# Replacements in a minibinder against putative DNA protection during starvation protein 2

The target was putative DNA protection during starvation protein 2 from Abiotrophia.

Target sequence: MSTVQRLNEITANLGVLYAKLHQHHFYVKGQDFYKLHELFETQYNEVHEQFDEVAERILMIGGKPVSTLGEFLALATIKEAPYTTEKSARQMVEETVADFELFRTQLEAAIRSDIDEVSQDLLIGMKAVYDKHLWTMKAYLG

Starting binder: QTIDDFMDPDSPLSKRAMERLRAGDSPEVDALWDAWLEVLRARGRLSRAGPDGPEYPDRRRDLEAAFADFLRAARRVDQ

Structure prediction before any mutation:
């Protein structure tokens, strides 16, 4: 698998994560509303920045970043769905943990692949962000 | 107590910080949560800058400032 292909699979998952984190942000309710509303916003802003950085890296190495919702859905492994059944705040955090663990596993696989050093460095920095969010959310869940 | 010790999830500082964030729903706890989110944002910016990047010293300073603010907020929760 080429570096461009690996980075585009990551880009696609960032696209889906962005939408899912907004869904959690829109619909979260309950005692922890303020805390989680702000956490999901922090997360989707970071996802947005990572999306830009990965797409720019693809361009720098001569590739073409995926750039349409259809392309994101075709490559993404993270699953999304319309909000048709109410989720508790705890369920939203648990879903986000599962999504971030899947994404972190994808980052780890790309980091250990034959990609170039600059691409590897980018992904290592991204992984550190997800490590801290996973720690935070797992501590929240108790 | 340093930012590096705090970033170790097994350190006593990290464990105490998480206990405070879970402890209640007062305005002081809400402010502590906000300060913690700024630590997370600053850490993310530092990670993206990379240790050899030209912005790293500034992003490290930003993280240290956010962490200092977090510790002040934690003291207000304690009294």
């Amino acid at each position: 698998m080429s570096t461009v292909q690996r980075l585009n699979e990551i880009t696609a998952n960032l696209g889906v994560l962005y939408a899912k984190l907004h869904q959690h942000h829109f619909y979260v309710k309950g005692q922890d509303f303020y805390k989680l509303h702000e956490l999901f916003e922090t997360q989707y802003n970071e996802v947005h920045e990572q999306f830009d950085e990965v797409a720019e890296r693809i361009l720098m190495i001569g590739g073409k970043p995926v750039s349409t919702l259809g392309e994101f859905l075709a490559l993404a492994t993270i699953k999304e769905a319309p909000y048709t059944t109410e989720k508790s705040a705890r369920q939203m955090v648990e879903e986000t943990v599962a999504d971030f663990e899947l994404f972190r596993t994808q980052l780890e696989a790309a980091i250990r692949s034959d990609i170039d050093e600059v691409s590897q460095d980018l992904l290592i920095g991204m992984k550190a962000v997800y490590d801290k969010h996973l720690w935070t959310m797992k501590a929240y869940l108790g | 107590q340093t930012i590096d010790d705090f970033m170790d999830p097994d350190s006593p500082l990290s464990k105490r910080a998480m206990e405070r964030l879970r402890a209640g729903d007062s305005p002081e706890v809400d402010a502590l949560w906000d300060a913690w989110l700024e630590v997370l944002r600053a850490r993310g910016r530092l990670s993206r800058a990379g240790p050899d990047g030209p912005e790293y010293p500034d992003r490290r300073r930003d993280l240290e400032a956010a962490f200092a603010d977090f510790l002040r907020a934690a003291r207000r929760v304690d009294q």

All structures and outcomes were computed predictions, not laboratory measurements.

## Glycine 44 to tryptophan

Our model suggested that changing glycine 44 to tryptophan severely hindered target recognition. Gly44, in binder helix 3, had only grazed target Val129, and the variant could not be placed reliably. The close approach probably left no room for a large ring. The starting binder remained the working design.

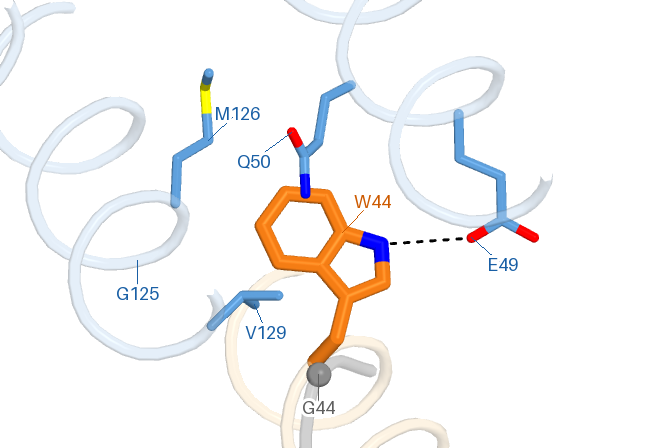
Glycine 44 to tryptophan, with the old residue gray, the new one orange and target residues, including Gly125 and Val129, blue. Each close-up shows one of several predicted models, with close polar atoms joined by dashes; the description keeps to bonds found in a majority of the models.

## Aspartate 30 to isoleucine

Changing aspartate 30 to isoleucine yielded a binder predicted to grip far less firmly than the working design. Asp30, in helix 3, had lightly touched target Lys35; the variant had no dependable pose. Lost charge attraction may have contributed, but so slight a contact explained little.

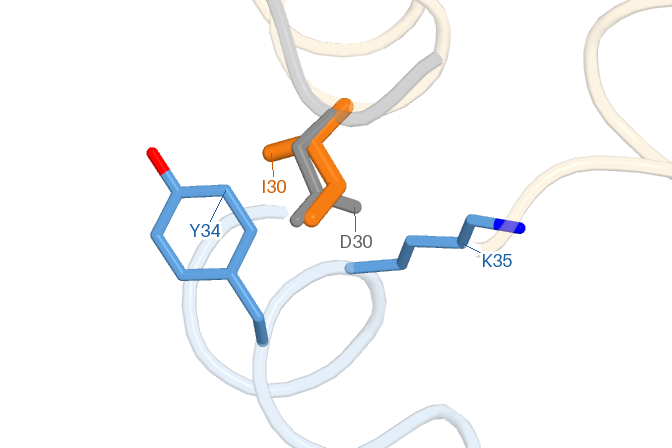
Aspartate 30 to isoleucine, overlaid on the earlier pose, with target Tyr34 and Lys35.

## Arginine 41 to asparagine

The replacement of arginine 41 to asparagine compromised predicted affinity. From helix 3, Arg41 had hydrogen-bonded to and rested against target Thr42. The variant's placement was uncertain, perhaps because asparagine was too short to reach that partner.

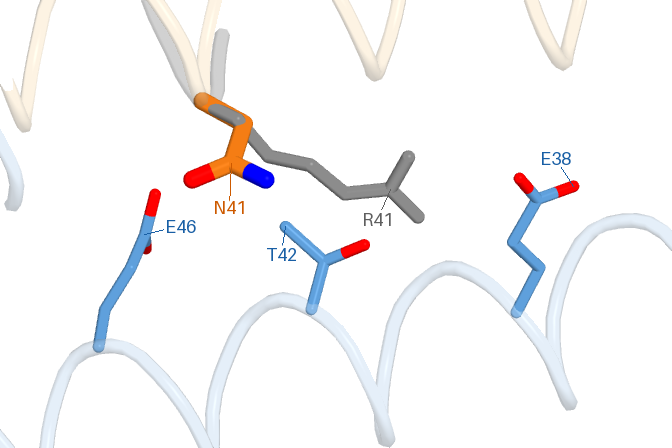
Arginine 41 to asparagine, with target Glu38, Thr42 and Glu46.

## Arginine 22 to lysine

The modelled interaction benefited from changing arginine 22 to lysine, and this variant became the working design. Arg22, in helix 2, had only brushed target Ala139, Tyr140 and Gly142, whereas Lys22 settled against Ala139 and hydrogen-bonded to its backbone. The shorter cationic side chain apparently fitted this helix end better. Elsewhere, binder Leu40 met target His133, binder Ser47 bonded to the backbone of target Gly125, and binder Arg48 gained a salt bridge with target Glu46.

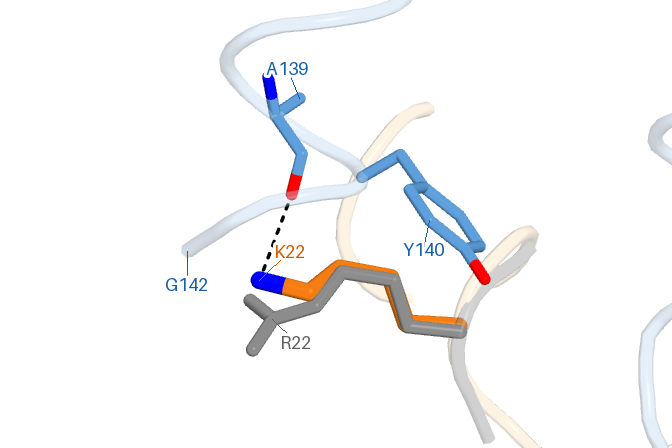
Arginine 22 to lysine, with target Ala139, Tyr140 and Gly142.

## Aspartate 34 to glutamate

Our model indicated that changing aspartate 34 to glutamate hindered recognition. Asp34, in helix 3, had contacted and hydrogen-bonded to target Tyr34, despite the like charge of target Glu38 nearby. Glu34 merely grazed Glu38, and several contacts gained with Lys22 disappeared. The longer acid seemingly kept an awkward charge without the compensating bond.

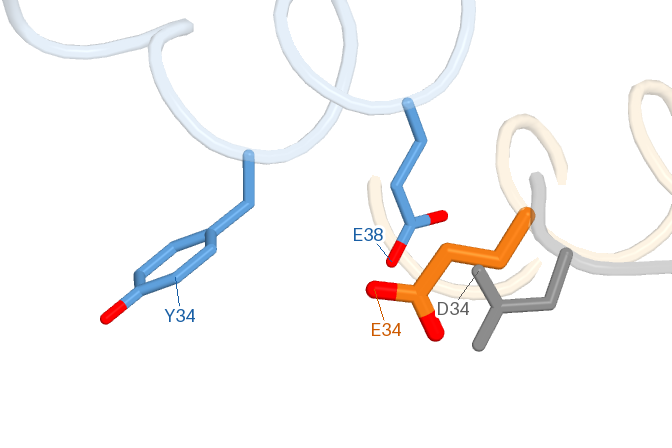
Aspartate 34 to glutamate, with target Tyr34 and Glu38.

## Arginine 41 to leucine

Changing arginine 41 to leucine gave a binder expected to hold the target much less firmly. Leucine could not reproduce the hydrogen bond from Arg41 to target Thr42, and no reliable pose emerged. Together with the asparagine trial, this suggested a need for both reach and polarity.

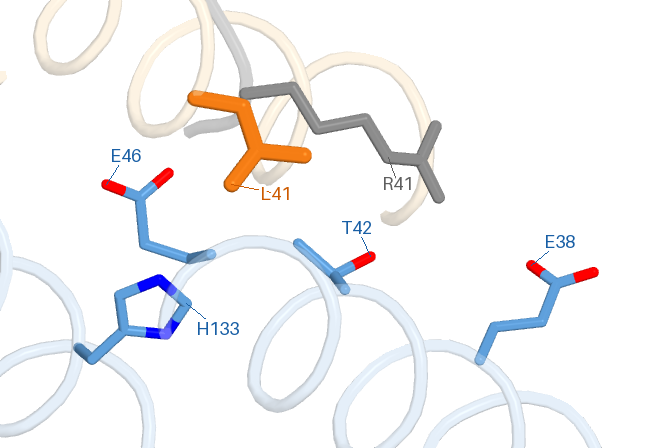
Arginine 41 to leucine, overlaid on the earlier pose, with target Glu38, Thr42 and Glu46.

## Leucine 37 to phenylalanine

Predicted affinity fell sharply on changing leucine 37 to phenylalanine. Leu37, in helix 3, had nestled against target Glu38 and Leu39, whereas the variant could not be positioned with confidence. The rigid ring was probably too bulky for that space.

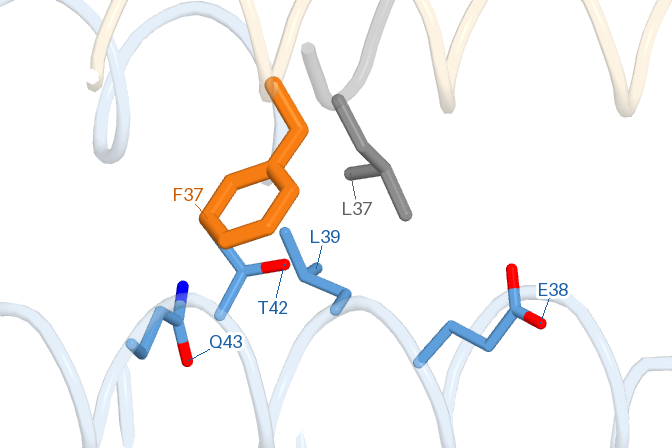
Leucine 37 to phenylalanine, overlaid on the earlier pose, with target Glu38 and Leu39.

## Arginine 48 to glutamate

The computed interaction suffered greatly from changing arginine 48 to glutamate. Arg48, in helix 3, had formed a salt bridge with target Glu46 and lain against Glu49 and Glu53. The variant lacked a trustworthy pose, plausibly because this acidic patch repelled the reversed charge.

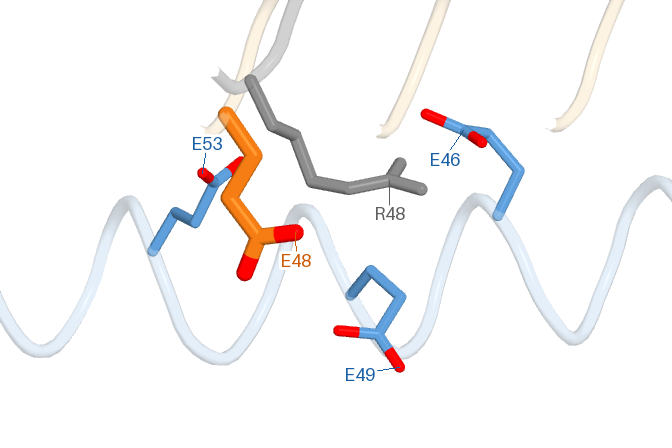
Arginine 48 to glutamate, overlaid on the earlier pose, with target Glu46, Glu49 and Glu53.

## Leucine 37 to glutamate

Our model suggested that changing leucine 37 to glutamate strongly hindered recognition. The binding arrangement became uncertain. An acid here would probably sacrifice hydrophobic contact with target Leu39 while repelling target Glu38.

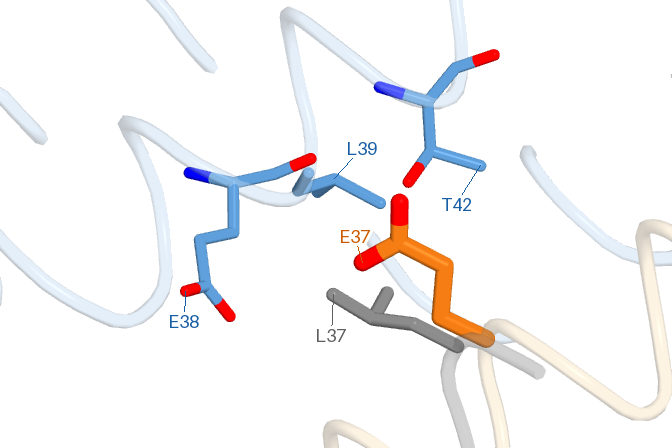
Leucine 37 to glutamate, overlaid on the earlier pose, with target Glu38 and Leu39.

## Arginine 48 to leucine

Changing arginine 48 to leucine loosened the predicted grip. The binder adopted a different pose, with Leu48 against target Gln120 instead of the glutamates that Arg48 had engaged. Positive charge may therefore have helped orient helix 3.

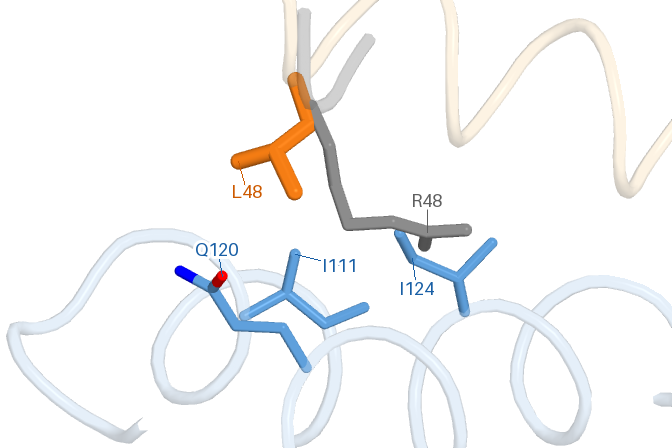
Arginine 48 to leucine, with the old binder overlaid on the new pose beside target Ile111, Gln120 and Ile124.

## Methionine 18 to phenylalanine

Modelled affinity was severely compromised by changing methionine 18 to phenylalanine. Met18, in helix 2, had lain across target Trp135 and Ala139, but the variant found no convincing placement. A stiff ring presumably could not follow the surface as flexible methionine did.

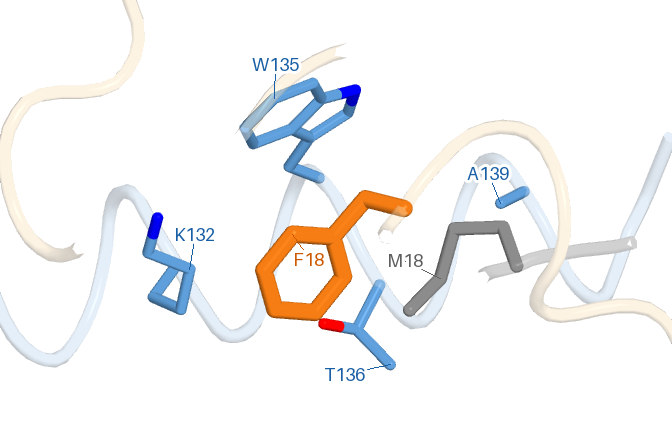
Methionine 18 to phenylalanine, with target Trp135 and Ala139.

## Tryptophan 36 to valine

The predicted interaction benefited greatly from changing tryptophan 36 to valine, which joined Lys22 in the working design. Trp36, in helix 3, had contacted target Trp135 and hydrogen-bonded to Thr136; Val36 kept only the Trp135 contact. The pose shifted, bringing binder Phe6 against target Lys132 and binder Pro9 against target Asp131, while binder Ser14 hydrogen-bonded to Lys132. Binder Lys22, Trp33 and Asp34 lost hydrogen bonds. The smaller side chain may have allowed a better overall seating that outweighed those losses.

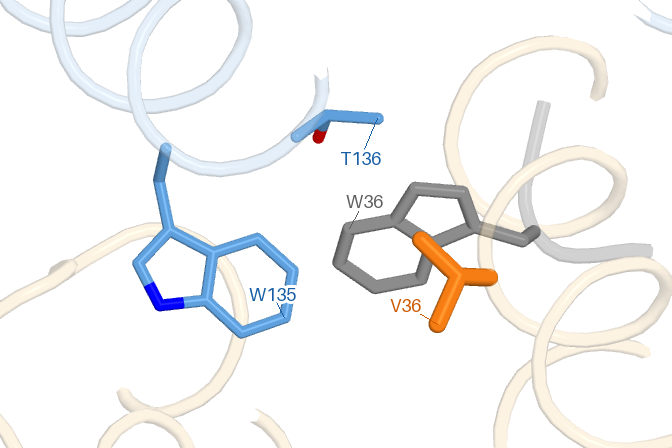
Tryptophan 36 to valine, with target Trp135 and Thr136.

## Arginine 48 to tyrosine

Our model indicated that changing arginine 48 to tyrosine greatly impaired recognition. In the shifted pose, Arg48 had contacted target Asn45 and Glu49, its backbone hydrogen-bonding to the latter. The variant could not be placed reliably, again suggesting that this acidic surface preferred a flexible cation.

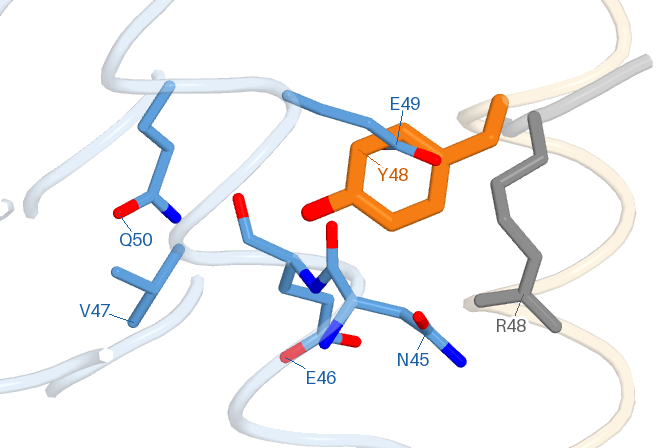
Arginine 48 to tyrosine, overlaid on the earlier pose, with target Asn45 and Glu49.

## Proline 9 to asparagine

Changing proline 9 to asparagine yielded a binder predicted to grip about as firmly as the working design. Pro9, in a loop, had rested on target Asp131 and Trp135. Asn9 kept the Trp135 contact and hydrogen-bonded to target Lys132 and the Asp131 backbone. These bonds may only have offset lost rigidity and hydration. Pro9 was retained.

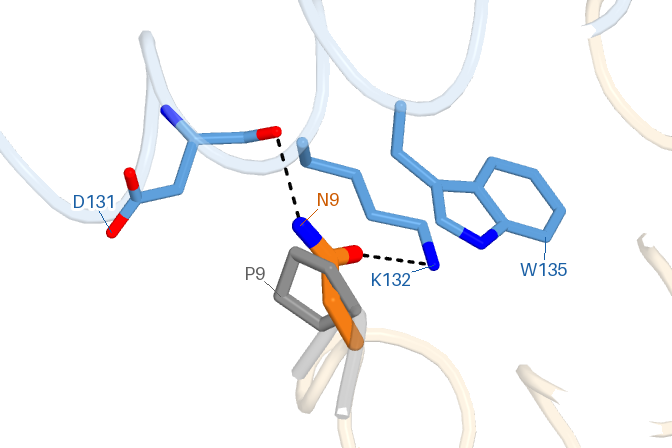
Proline 9 to asparagine, with target Asp131, Lys132 and Trp135.

## Methionine 18 to arginine

Computed affinity was roughly conserved on changing methionine 18 to arginine. Arg18 preserved the contacts with target Trp135 and Ala139 and also reached Lys138, hydrogen-bonding to its backbone. Its long, flexible stem apparently stood in for methionine. The working design kept Met18.

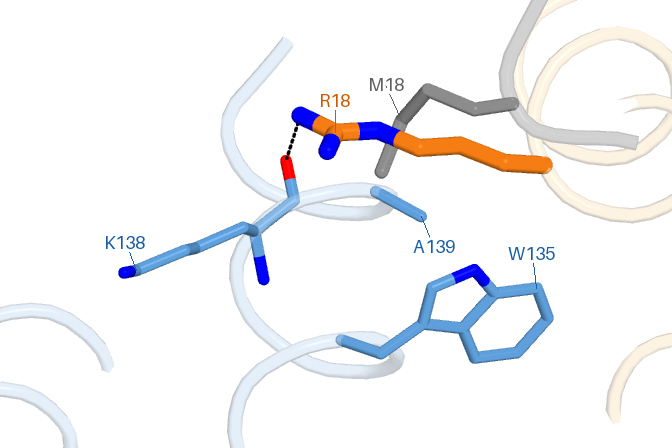
Methionine 18 to arginine, with target Trp135, Lys138 and Ala139.

## Methionine 18 to valine

The modelled interaction suffered badly from changing methionine 18 to valine. Val18 still touched target Trp135 and Ala139, and changes elsewhere resembled those with arginine, so the contacts did not explain the result. A short, branched side chain may have filled the space poorly.

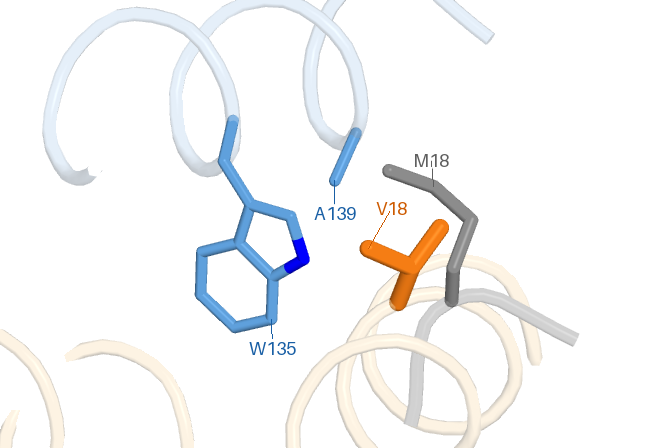
Methionine 18 to valine, with target Trp135 and Ala139.

## Leucine 21 to serine

Our model suggested that changing leucine 21 to serine severely hindered recognition. Leu21, in helix 2, had pressed against target Trp135, whereas Ser21 only skimmed Ala139. Binder Ser14 also lost its hydrogen bond to target Lys132. Small, polar serine probably left the tryptophan ring less well covered.

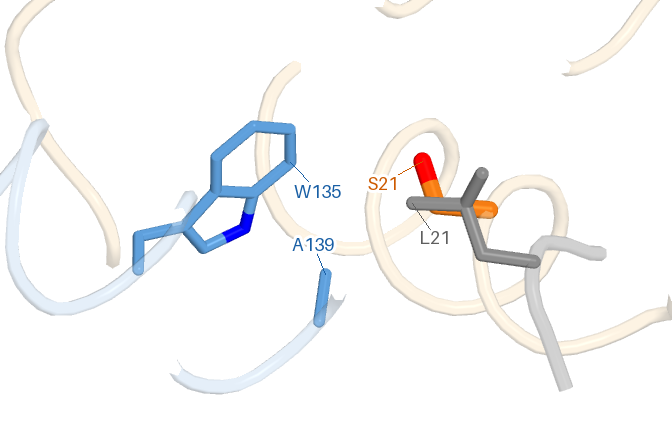
Leucine 21 to serine, with target Trp135 and Ala139.

## Phenylalanine 6 to tryptophan

Changing phenylalanine 6 to tryptophan left the predicted grip about as firm. Both helix 1 residues lay against target Lys132 and hydrogen-bonded to it through their backbone, so the larger ring apparently added little. Phe6 was retained.

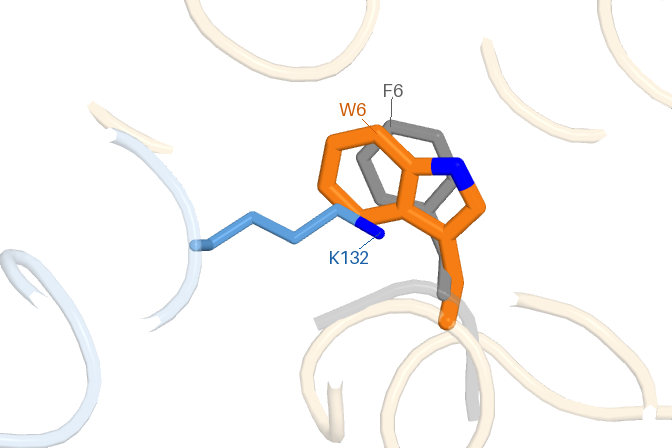
Phenylalanine 6 to tryptophan, with target Lys132.

## Aspartate 34 to glycine

Predicted affinity improved on changing aspartate 34 to glycine, and the replacement was kept. Asp34 had by now formed a salt bridge with target Lys35; Gly34 gave this up and only grazed target Glu38. However, binder Trp33 regained its hydrogen bond to the Lys35 backbone, and binder Met7 and Leu21 reached target Ala128 and Ala139, respectively. Removing an acid near Glu38 may have eased the fit, although other contacts were lost, including a salt bridge from binder Asp30 to Lys35.

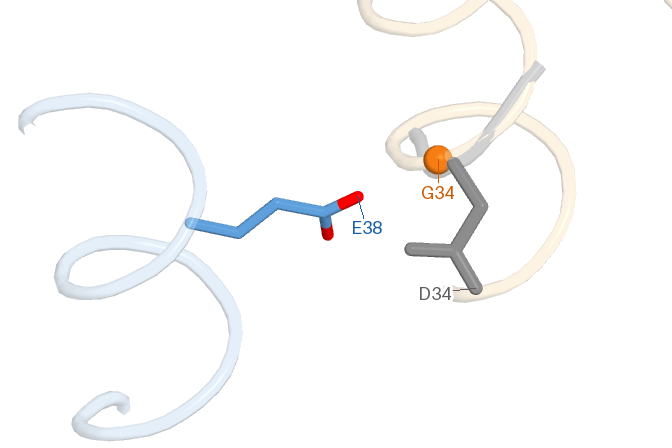
Aspartate 34 to glycine, with the old binder overlaid on the new pose beside target Glu38.

## The design combining Lys22, Gly34 and Val36

The best design overall combined arginine 22 to lysine, tryptophan 36 to valine and aspartate 34 to glycine. It was predicted to bind far better than the start, with a confidently modelled interface.

Final binder: QTIDDFMDPDSPLSKRAMERLKAGDSPEVDALWGAVLEVLRARGRLSRAGPDGPEYPDRRRDLEAAFADFLRAARRVDQ

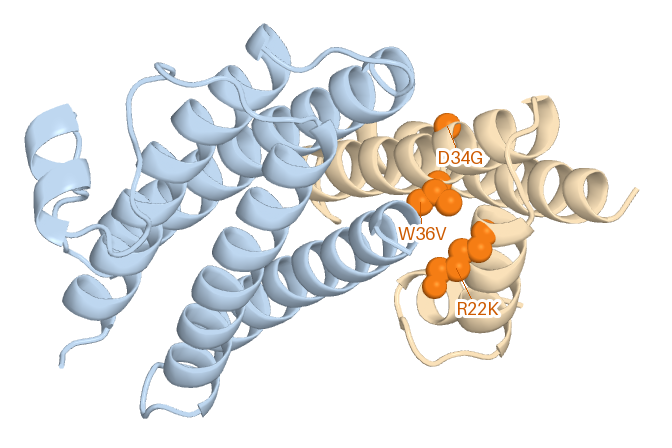
The final complex, with the target pale blue, the binder pale orange and side chains differing from the start as orange spheres.

## What the predictions favored

The predictions favored surrounding target Trp135 with binder Pro9, Ser14, Ala17, Met18, Leu21 and Val36. Position 18 suited a long, flexible side chain, position 21 hydrophobic leucine over serine, and position 36 compact valine over tryptophan. Either aromatic residue tried at position 6 served against target Lys132.

Along binder helix 3, Trp33 and Leu37 covered target Leu39, while Leu40 met target Lys132 and His133. The models preferred leucine at 37, glycine at 34 and 44, lysine at 22 in helix 2, and arginines at 41 and 48 facing target Thr42 and the neighboring glutamates. They disfavored aromatic bulk at 18, 37, 44 and 48, acids at 34, 37 and 48, valine at 18, isoleucine at 30, and shorter neutral residues in place of either arginine.